# A nanobody against a RelE/StbE family toxin

The surface we are looking at is mostly helical. Two helices present hydrophobic side chains interspersed with charged and polar ones, and beside them runs a short strand near the N-terminus. It belongs to a RelE/StbE family addiction module toxin from Parabacteroides, and our binder is a nanobody.

Here is the target: MQVVWLDEAKVLFKEAISFGFLAFGEKAVIRFVDEVQRTNERLSVFPRLGKIEPALRGLKREYRSLVVHKNYKVIYYIDDDMVFIASFWSTRCNPNSLRSGIKKIR

And here is the starting nanobody: QGQLVESGGGLVQPGGSLRLSCADAGDGFALYALAWYRQAPGKERELVARISATDRTTYADFVKGRFTISRDNAKSTLYLQMNSLKPEDTAMYYCARPDIFNPNSAYWGQGTRVTVSA

Co-folded model of the target and the binder:
């Protein structure tokens, strides 16, 4: 199944990389990016691997989440036999901010 | 103008060796997985080898230990050492940086031609 990242997810991922360079250094960022690439591979084969995301119940789409790193998860949905990565979310952030950001996706 | 430039292709006899290089002028080379693909005339592009940012390697079954993928992050260069070359290895060889945001797509080089002829 094809995996595609939406614009908000790309932005948040790039911000996580920038933070990782500042806080933890290049080797940690290299491992982090590798984990994200492996997550893409896992979702391409097992698209329903992530659980239904409780913070996003009642929205138009059925959002799922999968932990990528101890402090980050991907937020995604399945449509037309494709996986859409809608957010790259820090698990330390307020779930209400996640929901507000997702609601802007048409 | 692409960021990936392949070199090192040429004409070689069966059983011979070639070393392909792929220079990446873009930023962040060390962060990304990289791959070699090949395309013979009239065939689809096929994966030859992949190397992760943490140096984990994967090879297509047809390689059978004959090729070795490697990377030098200090030089921002990807390599493919090809040994025991066969006529069926004749193809255009491309380096690729898979797109993290669309993994079924990649940023491609222009390719380097490898011809194995008796």
């Amino acid at each position: 199944m094809q995996v595609v990242w939406l614009d908000e997810a790309k932005v948040l991922f790039k911000e996580a990389i920038s933070f990782g360079f500042l806080a933890f250094g290049e080797k940690a960022v290299i491992r982090f990016v590798d984990e994200v690439q492996r997550t893409n591979e896992r979702l391409s084969v097992f698209p329903r691997l992530g659980k239904i995301e409780p913070a996003l119940r009642g929205l138009k789409r059925e959002y799922r989440s999968l932990v990528v790193h101890k402090n980050y998860k991907v937020i995604y949905y399945i449509d037309d036999d494709m996986v859409f990565i809608a957010s790259f979310w820090s698990t330390r952030c307020n779930p209400n901010s996640l929901r507000s950001g997702i609601k802007k996706i048409r | 103008q692409g960021q990936l430039v392949e070199s090192g292709g040429g004409l070689v006899q069966p059983g011979g060796s070639l070393r392909l290089s792929c220079a990446d002028a873009g930023d962040g080379f060390a962060l990304y997985a990289l791959a070699w693909y090949r395309q013979a005339p009239g065939k689809e592009r096929e994966l030859v080898a992949r190397i992760s940012a943490t140096d984990r390697t994967t090879y297509a079954d047809f390689v059978k230990g004959r090729f070795t993928i490697s990377r030098d992050n200090a030089k921002s260069t990807l390599y493919l050492q090809m040994n025991s070359l066969k006529p069926e290895d004749t193809a255009m060889y491309y380096c690729a940086r898979p797109d993290i945001f669309n993994p079924n797509s990649a940023y491609w080089g222009q390719g380097t031609r490898v011809t194995v002829s008796a």

Every structure and outcome here is a computed prediction, untested by experiment. Numbering is sequential along each chain and follows no antibody scheme. A script chooses the substitutions and makes them in the best design so far, which I call the incumbent.

## The N-terminal strand and the CDR1 rim

We begin in CDR3, with histidine in place of Asn104, and predicted affinity is preserved. Both side chains rest against the target's Gln2, so the ring seems to offer nothing beyond the amide. The starting design remains the incumbent.

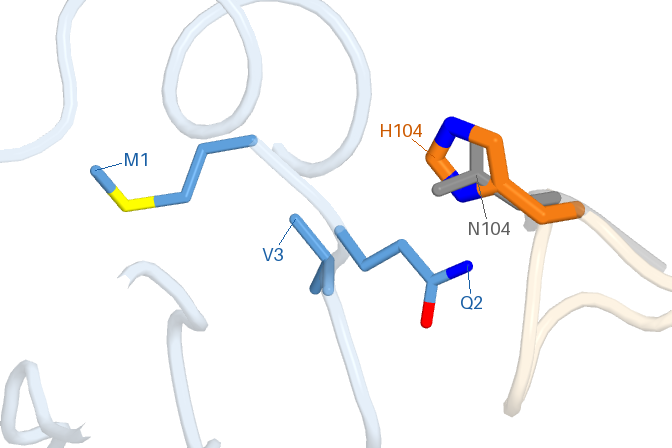
Histidine (orange) in place of the binder's Asn104 (gray), with target Met1, Gln2 and Val3 in blue. In every panel, a dashed line is a polar contact in that particular model; the discussion ignores those that don't recur across predictions.

In CDR1, arginine in place of Ala30 produces no net change in predicted binding. Alanine only grazes the target's Glu26 and Ile30, whereas arginine forms a salt bridge with Glu26. The binder's Ala33 gains a backbone hydrogen bond to target Gln37, while its Leu31 loses target Val29. Perhaps these changes cancel. We keep alanine.

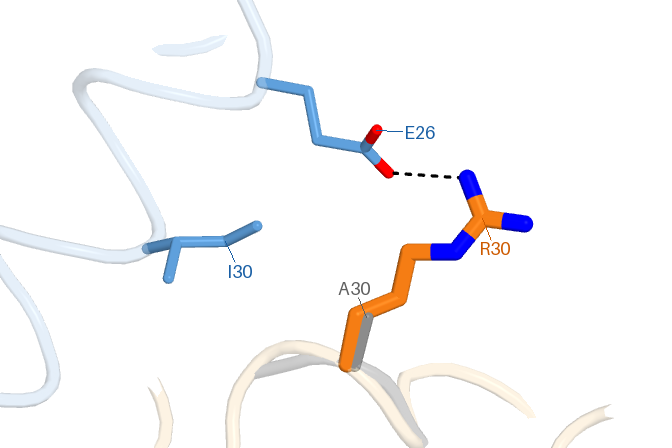
Arginine in place of the binder's Ala30, beside target Glu26 and Ile30.

## The CDR3 loop

The next variant has asparagine in place of Arg56, leucine in place of Ile100 and asparagine in place of Phe101. It is predicted to be a far weaker binder, and it cannot be placed reliably on the target.

Consider what the incumbent has here. Arg56, in CDR2, forms a salt bridge with target Asp34. Ile100 lies against target Phe13 and Gln37. Phe101 pairs its backbone with target Trp5 and nestles among Trp5, Lys10, Phe13 and Lys14, where aromatic rings and the hydrocarbon stems of lysines suit a large nonpolar group. We cannot say which substitution costs most.

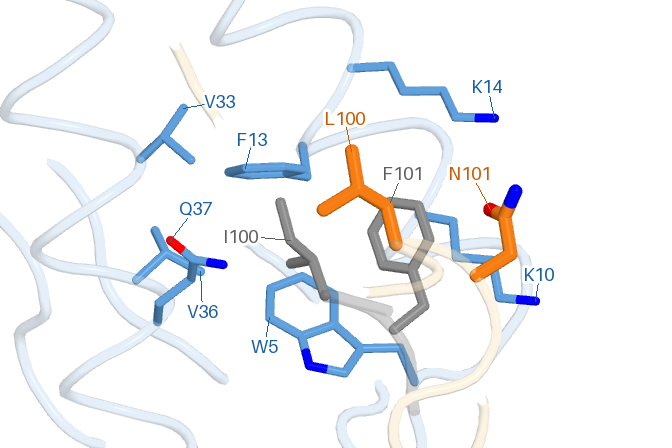
Leucine in place of Ile100 and asparagine in place of Phe101, overlaid on the incumbent's pose near target Trp5, Phe13 and Gln37.

Now take methionine in place of Arg56, valine in place of Phe101 and isoleucine in place of Asn102. The computed verdict is strongly destabilizing for binding. Again no dependable arrangement emerges. These side chains lack the charge that meets target Asp34, the ring beside Trp5 and the amide that bonds to Gln2. Hydrophobicity alone apparently cannot replace that combination.

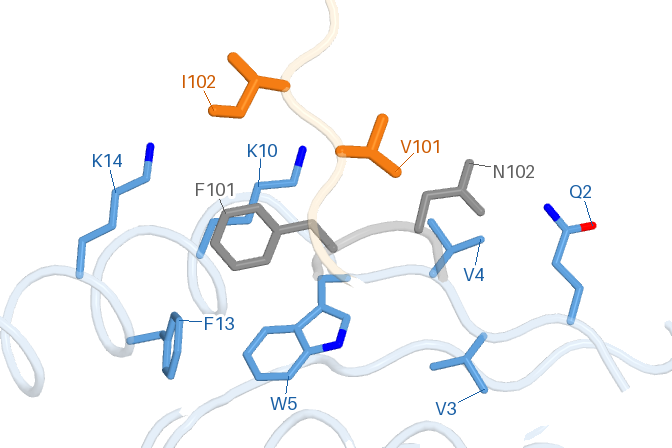
Valine in place of Phe101 and isoleucine in place of Asn102, overlaid on the incumbent's pose near target Gln2, Trp5 and Phe13.

## The helical face

With only glutamate in place of Arg56, predicted affinity slips. Arginine pairs with target Asp34 and lies along target Arg38 despite their like charges; glutamate finds no lasting partner. The binder's Thr54 also loses Asp34, and its Asn102 loses the bond to Gln2, though Asn104 gains one to the backbone of target Val3. I infer that complementing Asp34 matters more than avoiding Arg38.

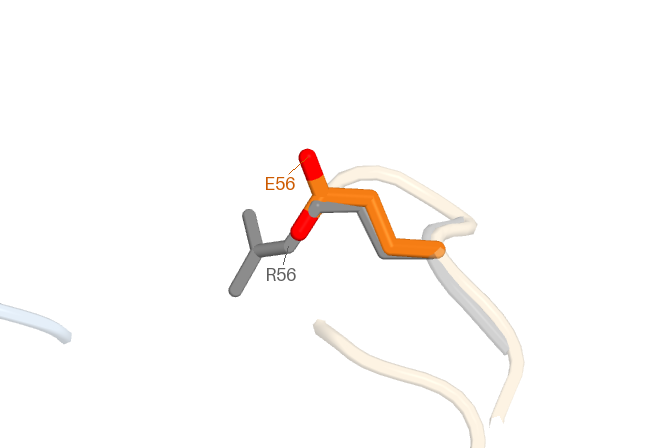
Glutamate in place of Arg56, with the incumbent overlaid on the variant's pose.

Introduced into the incumbent, threonine in place of Leu31 produces a loss in predicted binding. Leucine sits against a hydrophobic patch formed by target Phe21, Val29 and Ile30. Threonine merely brushes the target's Ile30, Val33 and Gln37, and is probably too short and polar for the site.

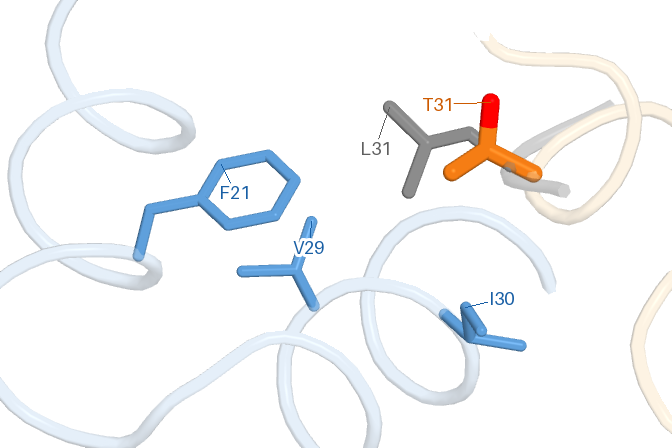
Threonine in place of the binder's Leu31, with target Phe21, Val29 and Ile30.

The variant with tryptophan in place of Arg56 is expected to be a weaker binder than the incumbent. The indole settles on no target residue, the salt bridge goes, and the binder's Thr54 again loses target Asp34. Bulk, it seems, cannot stand in for positive charge.

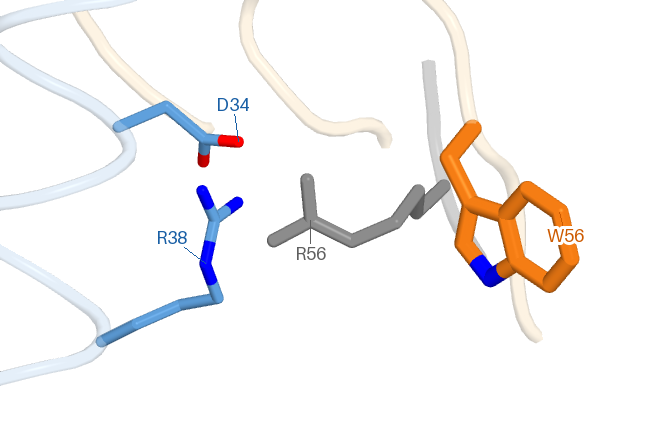
Tryptophan in place of Arg56, with target Asp34 and Arg38.

## The strand edge and the neighbouring helix

Next come isoleucine in place of Ala30, threonine in place of Ser52 and threonine in place of Pro103. The modelled verdict is stabilizing for binding, and this variant becomes the incumbent.

Where alanine hardly reaches, isoleucine meets target Phe21, Glu26 and Ile30. Thr52, like serine, only skims target Asp34. Thr103 keeps proline's contacts with target Val3 and Asn40 and adds hydrogen bonds to the Val3 backbone, through both its own backbone and its hydroxyl. Proline, remember, has neither a backbone NH nor a hydroxyl. Meanwhile the binder's Asn104 gains a hydrogen bond to Gln2, and its Thr54 loses one to Asp34. Both the packing and the strand pairing could help, but the credit belongs to the set.

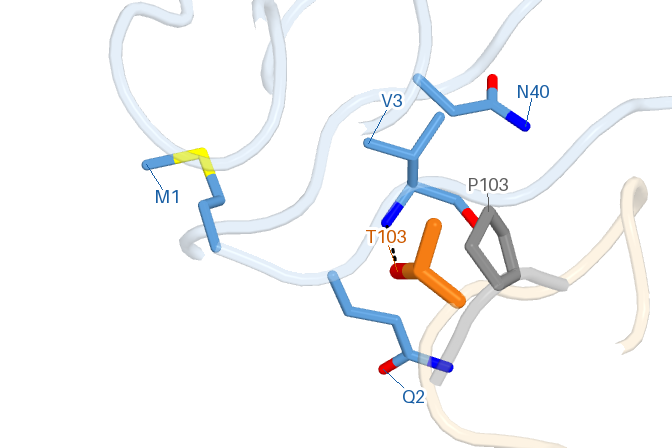
Threonine in place of Pro103, with target Met1, Gln2, Val3 and Asn40.

With isoleucine in place of the new Thr103, predicted affinity drops sharply. The backbone pairing with target Val3 survives, and the side chain also reaches target Gln2 and Glu41. But the hydroxyl's bond is gone, and the binder's Asn104 lets go of Gln2. This suggests that a small polar group is worth more here than extra contact.

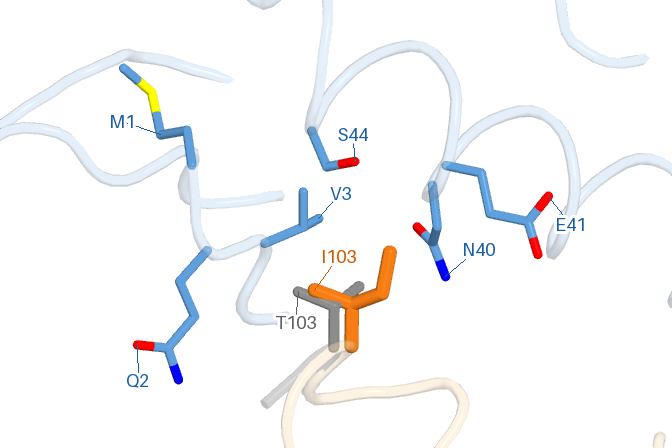
Isoleucine in place of Thr103, with target Gln2, Val3, Asn40 and Glu41.

Back in CDR1, threonine in place of Ala33 produces a gain in predicted binding. Alanine scarcely reaches target Gln37, whereas threonine hydrogen-bonds to it. Giving that amide a polar partner is the likely benefit, and Thr33 is carried forward.

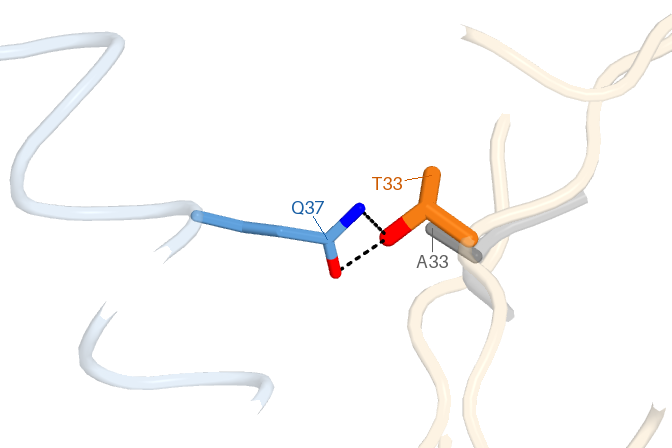
Threonine in place of the binder's Ala33, with target Gln37.

From this incumbent comes a variant with phenylalanine in place of Leu31, asparagine in place of Thr54 and tyrosine in place of Asn102. It is predicted to be much the weaker binder. Phe31 trades target Phe21 for Ile17 and Val33, and Tyr102 trades target Gln2 for Val4 and Lys10. The incumbent's Thr54 is once more hydrogen-bonded to target Asp34, but Asn54 only grazes target Ile30. The binder also loses Thr33's bond to Gln37 and Arg56's bridge to Asp34. The larger rings may shift the fit, although no substitution is isolated.

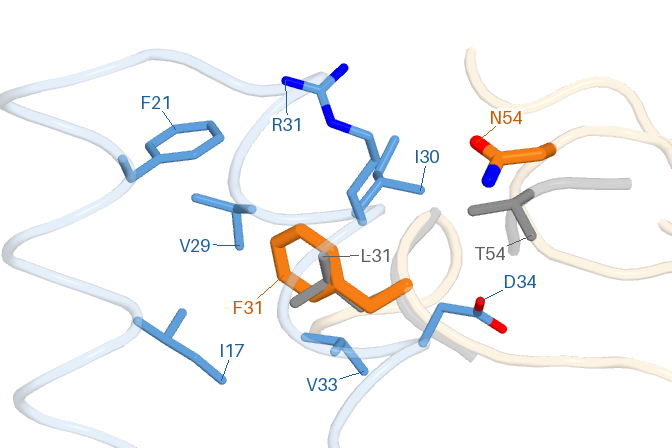
Phenylalanine in place of Leu31 and asparagine in place of Thr54, with target Ile17, Phe21, Ile30 and Asp34.

For tryptophan in place of Thr103, the computed verdict is strongly destabilizing for binding. Tryptophan keeps the backbone pairing with target Val3, reaches Gln37 and hydrogen-bonds to Glu41. Yet the hydroxyl's bond to Val3 disappears, and the binder loses Thr33's bond to Gln37, Thr54's packing against Asp34 and Ile100's against Val36. As with isoleucine, a larger side chain seems a poor exchange for that hydroxyl.

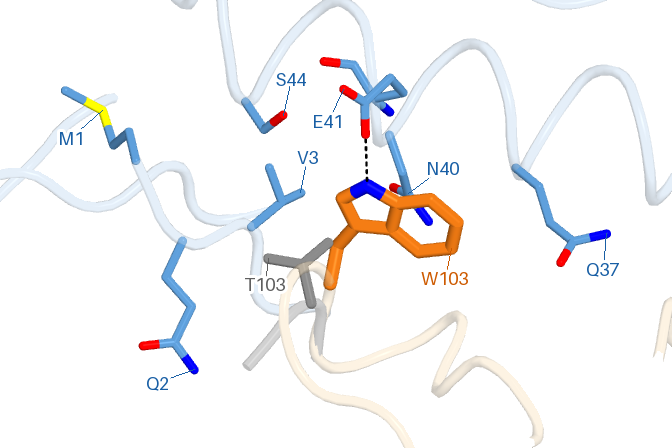
Tryptophan in place of Thr103, with target Val3, Gln37, Asn40 and Glu41.

## The hydrophobic patches on the helices

With threonine in place of Ala53, in CDR2, predicted affinity climbs. Alanine has only a glancing contact with target Ile30. Threonine hydrogen-bonds to that residue's backbone and fits against both it and target Val33, a setting that suits a hydroxyl paired with a methyl. The binder's Thr52 gains a hydrogen bond to Asp34, and its Arg56 a salt bridge to Glu41. These gains apparently outweigh losses in CDR1, where Leu31 leaves target Val29 and Ile30, and Thr33 loses its bond to Gln37. This is our new incumbent.

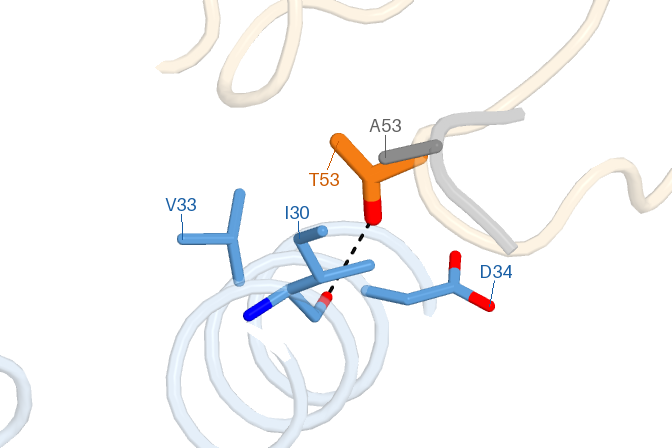
Threonine in place of Ala53, with target Ile30, Val33 and Asp34.

Introduced together, leucine in place of the binder's Ile30, glycine in place of Phe101 and leucine in place of Asn102 produce a large loss in predicted binding. There is no trustworthy complex to inspect. Glycine offers no side chain to the site around target Trp5 and Phe13, and Leu102 has no amide for target Gln2. Phe101 is replaced in each variant so far that cannot be placed, which implicates it without isolating it.

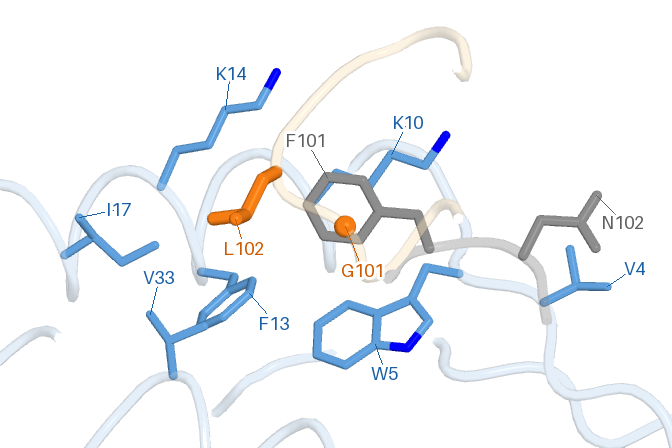
Glycine in place of Phe101 and leucine in place of Asn102, overlaid on the incumbent's pose near target Trp5, Lys10, Phe13 and Lys14.

The variant with leucine in place of Thr53 is modelled as the weaker binder. Leucine contacts target Ile30, Val33 and Asp34, but cannot make the hydroxyl's bond to the helix backbone. Although some CDR1 contacts return, the binder's Thr52 loses its bond to Asp34, and Thr54 comes away from target Ile30 and Arg31. A compact polar residue probably seats CDR2 better.

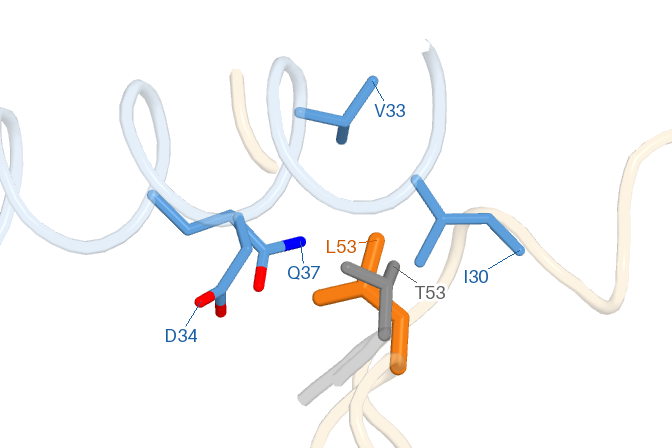
Leucine in place of Thr53, with target Ile30, Val33, Asp34 and Gln37.

Now put tryptophan in place of the binder's Ile30. The predicted effect on binding is strongly destabilizing. Tryptophan retains target Phe21, Glu26 and Ile30 and adds Val29, while the binder's Leu31 loses Phe21 and its Arg56 loses Glu41. The rigid ring may crowd a position that earlier tolerates flexible arginine, but the contacts do not fully explain so large a loss.

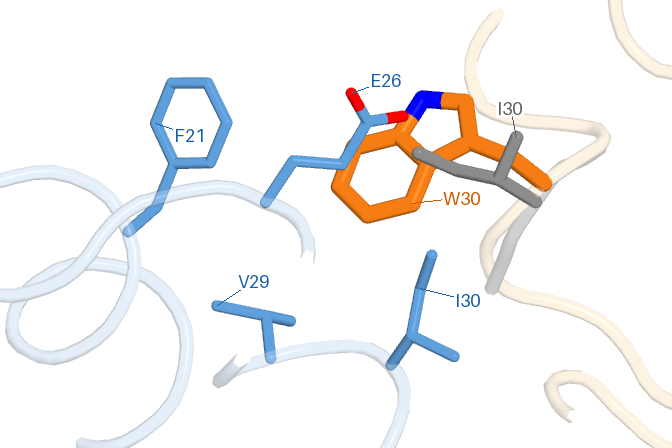
Tryptophan in place of the binder's Ile30, with target Phe21, Glu26, Val29 and Ile30.

## The charged stretch facing CDR2

With arginine in place of Thr54, predicted affinity slips. Threonine lies against target Ile30, Arg31 and Asp34 and hydrogen-bonds to the aspartate. Arginine gives this up and brings its positive charge near target Arg31. The binder's Thr52 and Thr53 lose their hydrogen bonds too, so repulsion and bulk plausibly dislodge the loop.

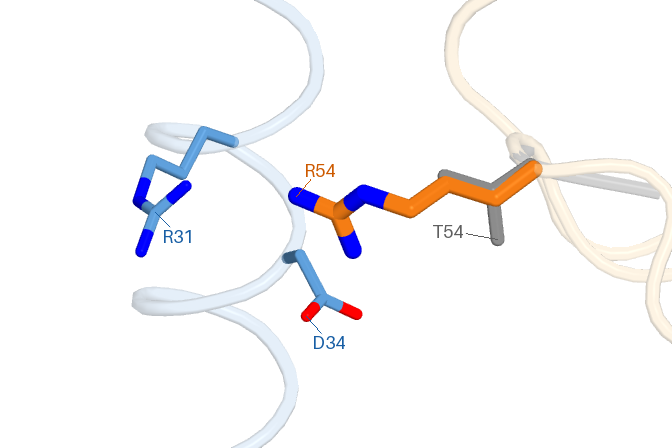
Arginine in place of Thr54, with the incumbent overlaid on the variant's pose near target Arg31 and Asp34.

Glycine in place of Arg56 produces a large loss in computed binding. The salt bridges to target Asp34 and Glu41 vanish, and glycine makes no persistent contact. Again the binder's Thr52 and Thr53 lose their hydrogen bonds, while Leu31 shifts across its patch. Taken with glutamate and tryptophan at this position, this suggests that arginine helps hold CDR2 against the helix.

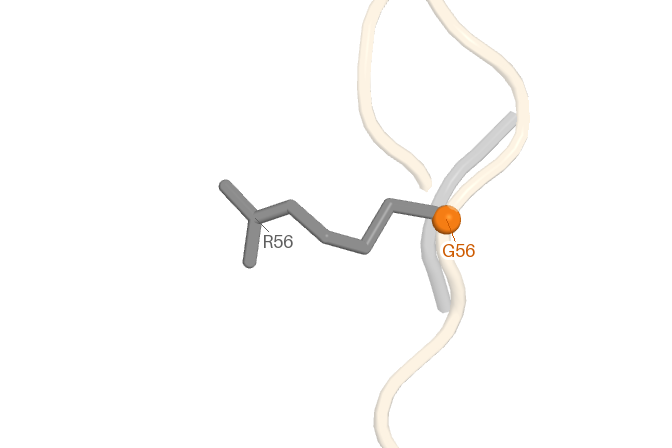
Glycine in place of Arg56, with the incumbent overlaid on the variant's pose.

The variant with tyrosine in place of Arg50, asparagine in place of Thr52 and glutamine in place of Arg56 is predicted to be by far the weaker binder. In the incumbent, Arg50 pairs with target Glu41, Thr52 bonds to target Asp34, and Arg56 bridges to both acids. None of the replacements holds a contact, and the binder's Thr53 loses its bond to the helix backbone. Lost positive charge is a likely cause, though we cannot apportion it.

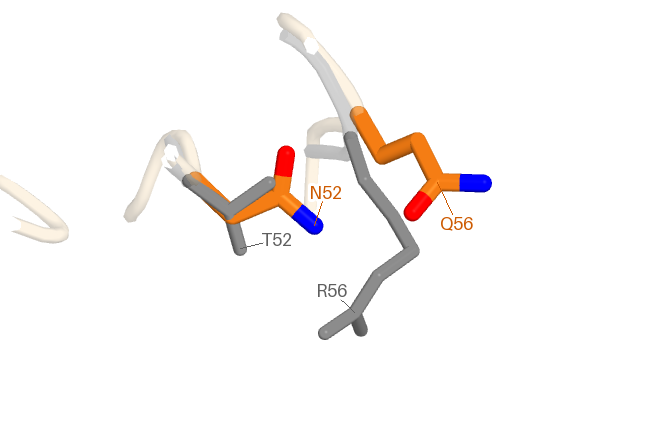
Glutamine in place of Arg56 and asparagine in place of Thr52, with the incumbent overlaid on the variant's pose.

## The whole interface

The best design overall carries Ile30, Thr33, Thr52, Thr53 and Thr103. It is predicted to bind far better than the starting nanobody, and its interface is modelled with confidence.

Here is its sequence: QGQLVESGGGLVQPGGSLRLSCADAGDGFILYTLAWYRQAPGKERELVARITTTDRTTYADFVKGRFTISRDNAKSTLYLQMNSLKPEDTAMYYCARPDIFNTNSAYWGQGTRVTVSA

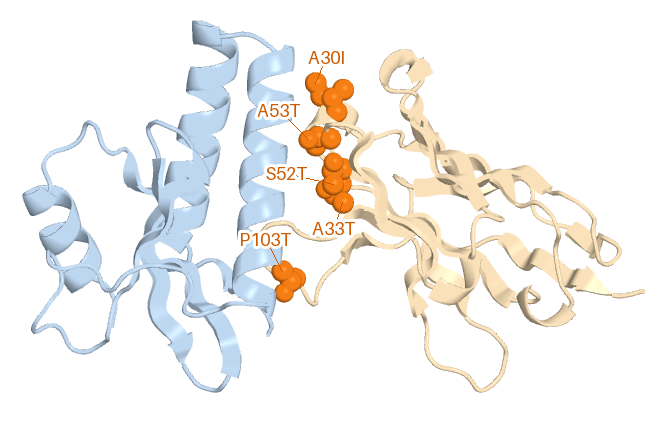
The final complex, with the target pale blue, the binder pale orange and the side chains that differ from the start as orange spheres.

So what does this target want? In CDR2, the predictions favor positive charge facing target Asp34 and Glu41, most clearly from Arg56, with Arg50 alongside. They favor small hydroxyl-bearing residues at binder positions 53 and 54, close against the helix, where Thr52 also bonds.

In CDR3, they favor threonine at 103, bonded to the backbone of target Val3. They also support keeping aromatic Phe101 beside target Trp5 and Phe13, flanked by nonpolar Ile100 and polar Asn102, although that evidence comes only from combined substitutions.

In CDR1, they favor medium-sized aliphatic residues near target Phe21: leucine at 31 and, less certainly, isoleucine at 30. Threonine at 33 helps when introduced, though its hydrogen bond is absent from the final model.

The predictions argue against removing the charge at binder position 56, putting arginine opposite target Arg31, placing tryptophan at binder position 30, or exchanging the threonines at 53 and 103 for larger hydrophobic residues. On this surface, a side chain that touches more of the target can still lower predicted affinity, so watch what its neighbours lose.